Mutational Analysis of an Antibody Fv Modelled Against DPQ33_05315

The target is DPQ33_05315, a UPF0434 protein from Oceanidesulfovibrio indonesiensis, possibly represented here by a single domain. The site combines an acidic loop, a neighbouring strand and two helical segments. All structures and binding effects described here are computed, and none has been measured.

Target sequence: MAIDKELLDILVSPKTKAPVTLTEDGEGLYCEQEKMVYPIRDDIPIMLVEEAIPFDEWQRGKRQAIKPGKV

Starting Fv: VH: QVQLQQPGAELVKPGASVKLSCKASGYTFDDYSMHWVKQRPGRGLEWIGRIDPGSGRTKYNEKFKSKATLTVDKPSSTAYMQLSSLTSEDSAVYYCARIYDVATGLMDYWGQGTTVTVSS VL: QAVVTQESALTTSPGETVTLTCRSSTGAVTTLNYANWVQEKPDHLFTGLIGGTSKRMPGVPARFSGSLIGNKAALTITGAQTEDEAIYFCALLINGVWVFGGGTKLTVL

Predicted starting complex, target first:
Amino acid sequence: MAIDKELLDILVSPKTKAPVTLTEDGEGLYCEQEKMVYPIRDDIPIMLVEEAIPFDEWQRGKRQAIKPGKV
Amino acid sequence: QVQLQQPGAELVKPGASVKLSCKASGYTFDDYSMHWVKQRPGRGLEWIGRIDPGSGRTKYNEKFKSKATLTVDKPSSTAYMQLSSLTSEDSAVYYCARIYDVATGLMDYWGQGTTVTVSS
Amino acid sequence: QAVVTQESALTTSPGETVTLTCRSSTGAVTTLNYANWVQEKPDHLFTGLIGGTSKRMPGVPARFSGSLIGNKAALTITGAQTEDEAIYFCALLINGVWVFGGGTKLTVL
């Protein structure tokens, strides 16, 4: 297990503070209340609202959110 | 109604390869991972690997990494497992099983299995 | 190599409560092992009952429940029925690999 169990117990959605749970594939943190997955990249939880991916798109293999323009 | 259809039997010679099929219906094929499981009489179940049809990504049990190759054909909603260099140890029933979602890991629907017999 | 251990056989009677357990050689079973319970009936009829430790598949009778008890995953059948006579496999996700237990033959007499 790459992510510490104690860290998983305290992580919450950055948007709603709702609980998150690790996905079975080990690649994301699922917020059931929001139906959104926060990706884990290189064992680092990316707890940012703009990086969240809808659960149904996650199931289809999407791993990158559509981001606003950046410069 | 979710269905996973597998051929009932395959008779193969030692040293050959076989490609087992698992045709899915009743759901969106790309949305669900597919697992493959081996059962030998009296020896329980062994997980072979999984394939994510949407991305094509695979994960194998290390024990089967040189034996099994998992693929999908999206247009026909069919998952395949090729078994290579067959020996008598490969004689078994092989199942495909769907994962409901990555939140639960629930193996909800199973095919009825293909009995592979490797004749000497 | 992880080993998952189940009772080899259990006997119960109609109406009784029976609990099947599932232990990991690598440590305590937690929700991160996504415990699955699968029923095998004659002619290779496999049906998923429970995944993610406690999530019951739609259509599975409410008498089946999943939990963690001590350091093990558990399947409890509250009010066993004769049609529950089957082999029950647990599977645990351990370090990215699904590992099945040896199966418990449940006899309902």

Numbering is sequential along each chain, without an antibody scheme. Initially, CDR-H3 lies against target T23, E24, Y30, F55 and Q59, while VH arginines pair with target E24 and E27, and VL covers target L8 and L22 to E24. Each variant is built on, and compared with, the best design so far, termed the incumbent.

1. VH D101S shortens and neutralises a CDR-H3 aspartate that rests against target F55. The mutation is predicted to weaken binding and is discarded. The variant cannot be placed reliably on the target. The F55 contact does not obviously call for an acid, so the aspartate may instead help shape the loop.

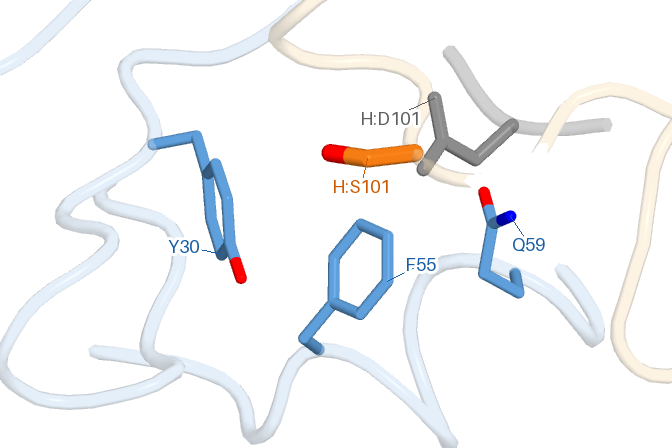
VH D101S near target Y30, F55 and Q59, with the old side chain gray, the new one orange and target residues blue. Throughout, dashed lines are the polar contacts of just the one model drawn; the description keeps to bonds found in a majority of the models.

2. VL Y34F removes the hydroxyl from a CDR-L1 tyrosine that hydrogen-bonds to the backbone of target L22 and T23 and lies against T23 and E24. Predicted affinity increases, and the variant becomes the incumbent. The ring keeps its packing without the hydrogen bonds, which perhaps never repaid the cost of stripping water from the hydroxyl.

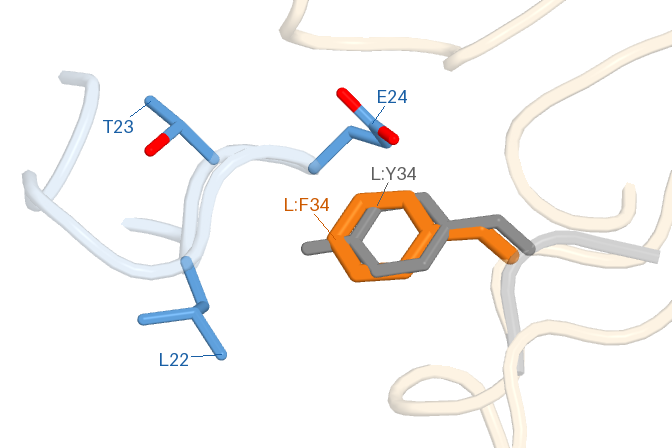
VL Y34F beside target L22, T23 and E24.

3. VL L32I moves the branch point of a CDR-L1 leucine touching target K5, L8 and L22. The change is predicted to be neutral and is not kept. Isoleucine makes no persistent contact, suggesting that this packing contributes little.

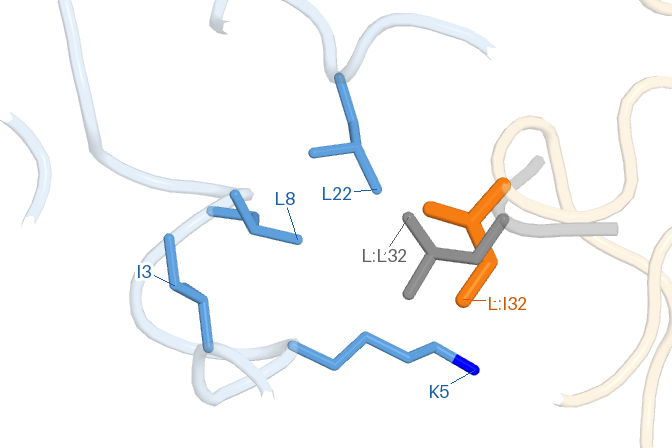
VL L32I with target I3, K5, L8 and L22.

4. VH R57F substitutes an aromatic ring for a CDR-H2 arginine that forms a salt bridge with target E27, close to the like charge of R63. It is expected to reduce affinity sharply, so the incumbent stands. No dependable binding mode emerges. Pairing with E27, impossible for phenylalanine, probably outweighs any repulsion from R63.

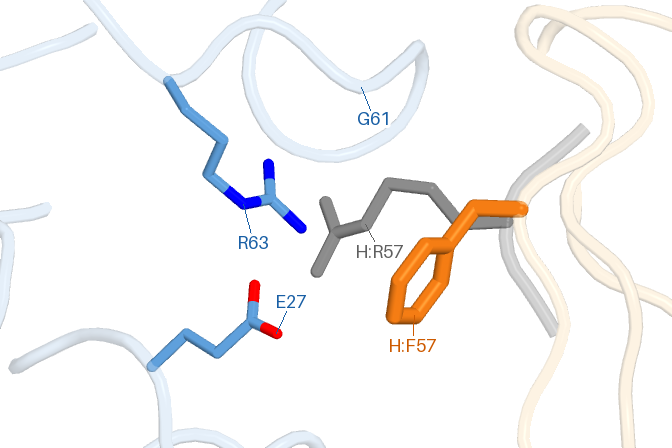
VH R57F overlaid on the incumbent's pose, near target E27, G61 and R63.

5. VH D101E lengthens the acid beside target F55 by one methylene. This is predicted to be highly deleterious and is rejected. The modelled orientation is uncertain. Since serine also fares poorly, the position seems to need aspartate's short reach together with its carboxylate.

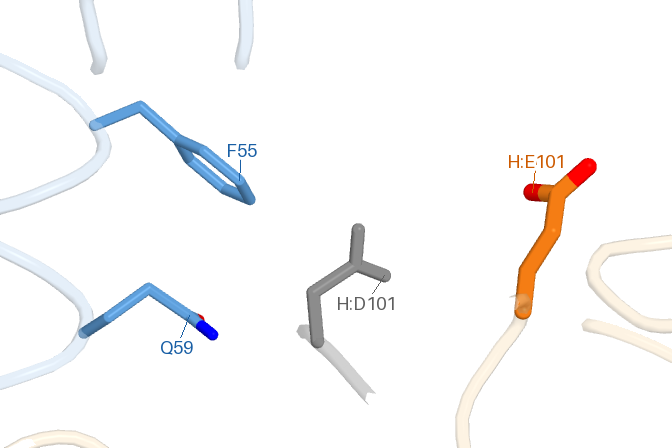
VH D101E superimposed on the incumbent's pose, beside target F55 and Q59.

6. VH Y100L/D101T alters adjacent CDR-H3 residues, a tyrosine grazing target Q59 and the aspartate against F55. Predicted affinity decreases steeply, and neither mutation is retained. The complex is too uncertain to assign contacts. Losing the aspartate is a plausible cause, but the two effects cannot be separated.

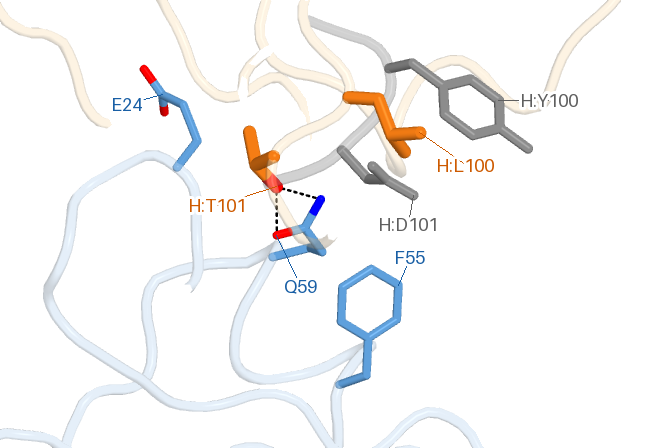
VH Y100L/D101T with target E24, F55 and Q59.

7. VH D101A, at the F55 contact, accompanies VL F34Y, which restores the hydroxyl to the ring against target T23 and E24. The pair is predicted to be severely damaging and is dropped. The Fv finds no convincing placement. Both mutations may contribute, as each removes a residue favoured in earlier comparisons.

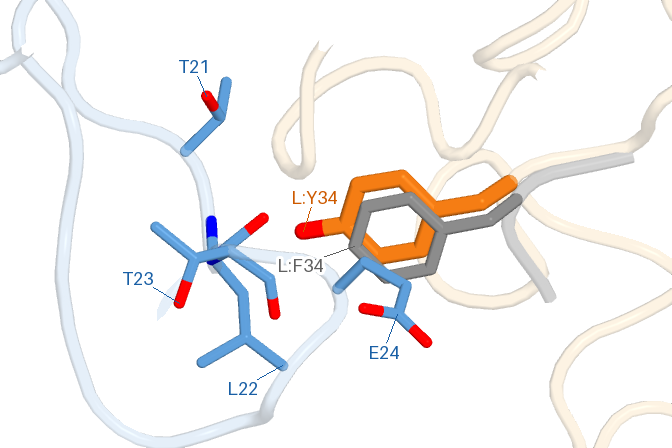
VL F34Y laid onto the incumbent's pose, alongside target T21 to E24.

8. VH D52T replaces a CDR-H2 aspartate that has no stable target contact. The mutation is predicted to be beneficial and is carried forward. Threonine meets target R60, and VH Y100 gains a backbone hydrogen bond to Q59. Removing a charge that has no target partner may let the loops settle more closely.

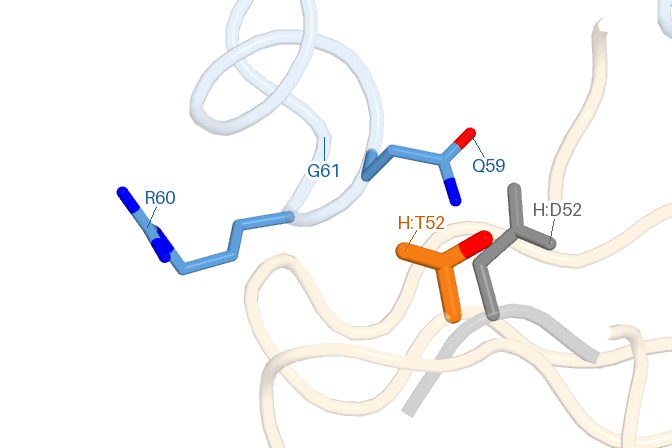
VH D52T facing target Q59, R60 and G61.

9. VH S55A removes a CDR-H2 hydroxyl from a residue that touches target G61 and shares a main-chain hydrogen bond with R60. Predicted affinity is essentially unchanged, and serine stays. Alanine preserves both contacts, so the hydroxyl appears dispensable.

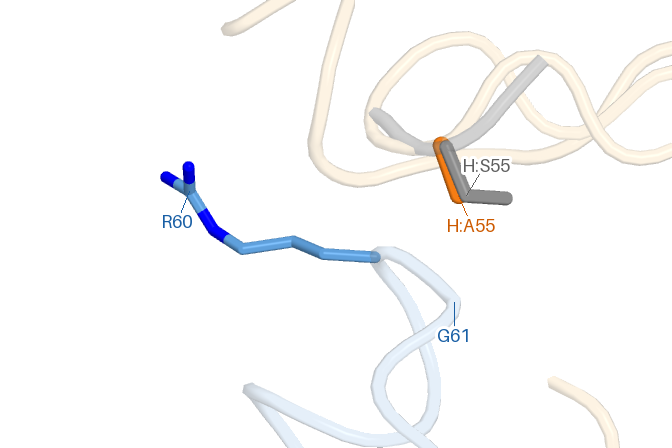
VH S55A next to target R60 and G61.

10. VH D31R/I99G reverses a CDR-H1 charge paired with target R60 and removes a CDR-H3 side chain lacking consistent target contact. The combination is predicted to strengthen binding and becomes the incumbent. VH R31 lies along R60 despite their like charges and makes a backbone hydrogen bond to Q59, while VH D30 forms a salt bridge with R60 in this design. VH G99 remains out of contact, though glycine could let the loop adjust. Neither mutation can be credited alone.

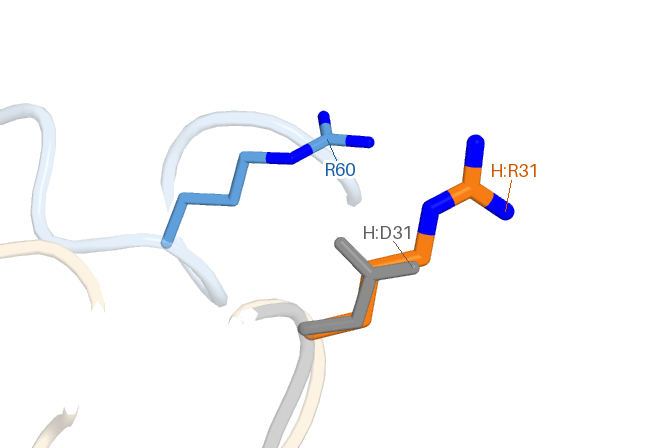
VH D31R beside target R60.

11. VH T52A trims the threonine now brushing target Q59, R60 and G61. It is predicted to be tolerated, without gain, and threonine is retained. Alanine loses those contacts, VH R31 shifts from R60 to Q59, and VH V102 also packs against Q59. The earlier benefit therefore probably came from removing aspartate.

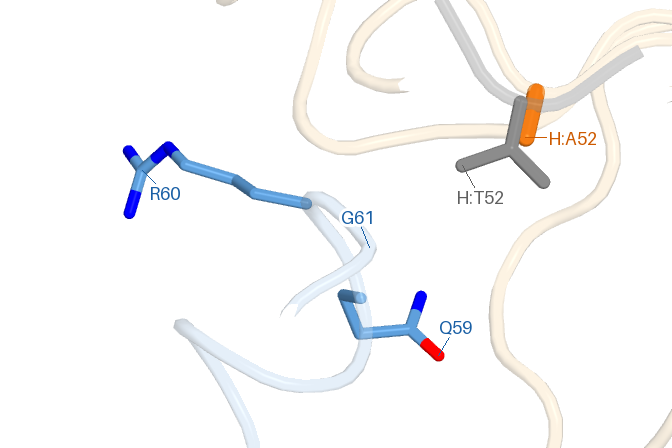
VH T52A with target Q59, R60 and G61.

12. VH G105S adds a side chain to a CDR-H3 glycine in marginal contact with target E24. Predicted affinity decreases, and the variant is set aside. Serine touches and hydrogen-bonds to E24, but the backbone bond from VH Y100 to Q59 disappears. Even a small side chain may distort this loop enough to outweigh a new interaction.

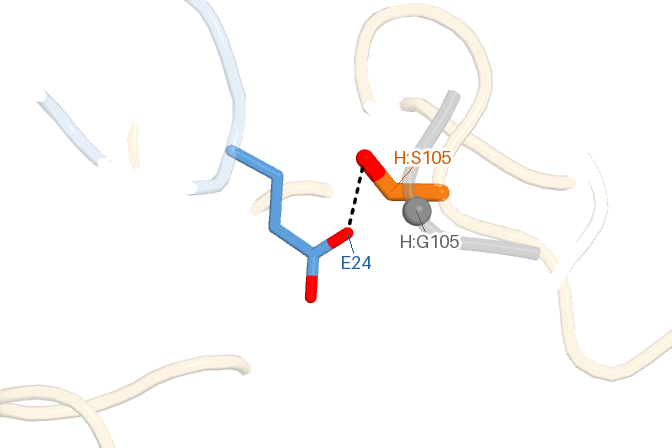
VH G105S next to target E24.

13. VL L32R introduces a charge where leucine now contacts target M1, K5, L8 and L22. The effect is predicted to be neutral, leaving the incumbent in place. Arginine forms a salt bridge with target D9, lies against K5 and hydrogen-bonds to its backbone, while VH V102 reaches D25. However, VH R31 and S55 lose their backbone bonds to Q59 and R60, which may cancel these gains.

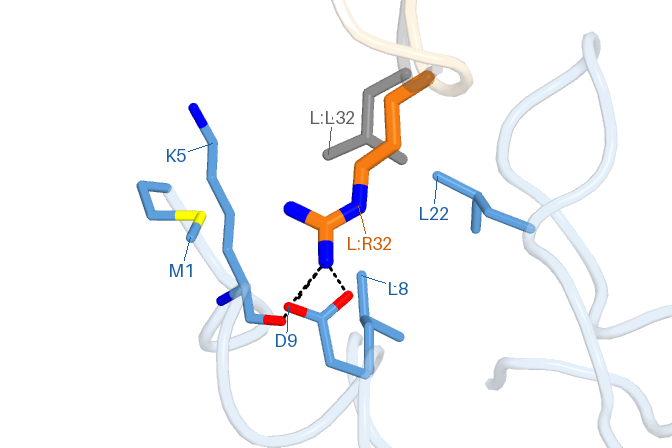
VL L32R among target M1, K5, L8, D9 and L22.

14. VH R50Y exchanges the CDR-H2 arginine paired with target E24 for tyrosine. It is expected neither to enhance nor to reduce affinity appreciably, and is not adopted. Tyrosine only skims E24 and D25, VH V102 gains contact with D25, and VH R31 moves from R60 towards Q59. This salt bridge seems replaceable, perhaps because VL W98 also hydrogen-bonds to E24.

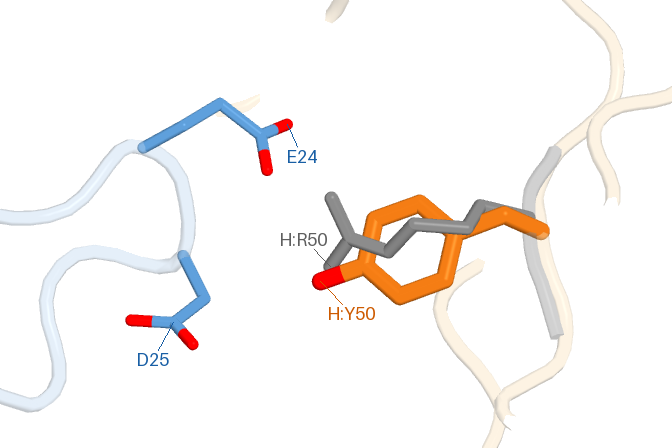
VH R50Y near target E24 and D25.

15. VH T52S/G105Y shrinks the threonine bordering target Q59 to G61 and puts a large ring at the glycine beside E24. The pair is predicted to weaken binding greatly and is discarded. No well-defined complex results. Crowding at VH 105 is the likelier cause, given that serine is already unfavourable there and VH 52 accepts alanine, although neither mutation is tested alone.

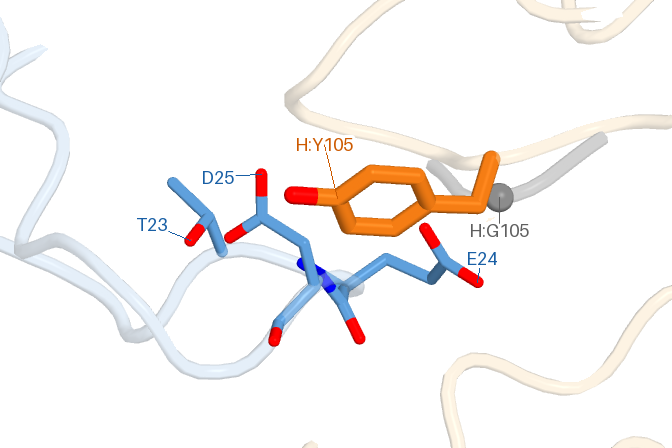
VH G105Y overlaid on the incumbent's pose, near target T23, E24 and D25.

The best design overall is variant 10, carrying VH D31R/D52T/I99G and VL Y34F. Its predicted affinity is far higher than that of the starting Fv, and its interface is modelled with moderate confidence.

Final Fv: VH: QVQLQQPGAELVKPGASVKLSCKASGYTFDRYSMHWVKQRPGRGLEWIGRITPGSGRTKYNEKFKSKATLTVDKPSSTAYMQLSSLTSEDSAVYYCARGYDVATGLMDYWGQGTTVTVSS VL: QAVVTQESALTTSPGETVTLTCRSSTGAVTTLNFANWVQEKPDHLFTGLIGGTSKRMPGVPARFSGSLIGNKAALTITGAQTEDEAIYFCALLINGVWVFGGGTKLTVL

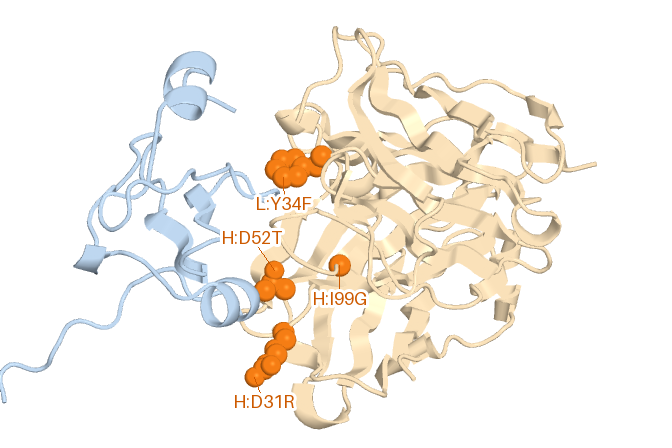
The final complex, with the target pale blue, the Fv pale orange and side chains differing from the start as orange spheres.

Against this target, the predictions favour a CDR-H3 with aspartate at VH 101 beside target F55 and glycine at VH 105. Between them, VH V102 and A103, never varied, supply compact nonpolar packing against target T23, Y30, F55 and W58, with V102 also making backbone hydrogen bonds to E24 and Q59. The acidic loop is best met by arginine at VH 57, paired with target E27, and phenylalanine at VL 34, against T23 and E24, where the unvaried VL L93 and W98 also contact E24. Near target Q59 to G61, the models prefer a small uncharged residue at VH 52, and VH R31 together with G99. VH 50, VH 55 and VL 32 accept the alternatives tried without predicted gain. The changes to avoid are replacing VH D101 or R57, enlarging VH G105, and restoring the VH 52 acid or the VL 34 hydroxyl.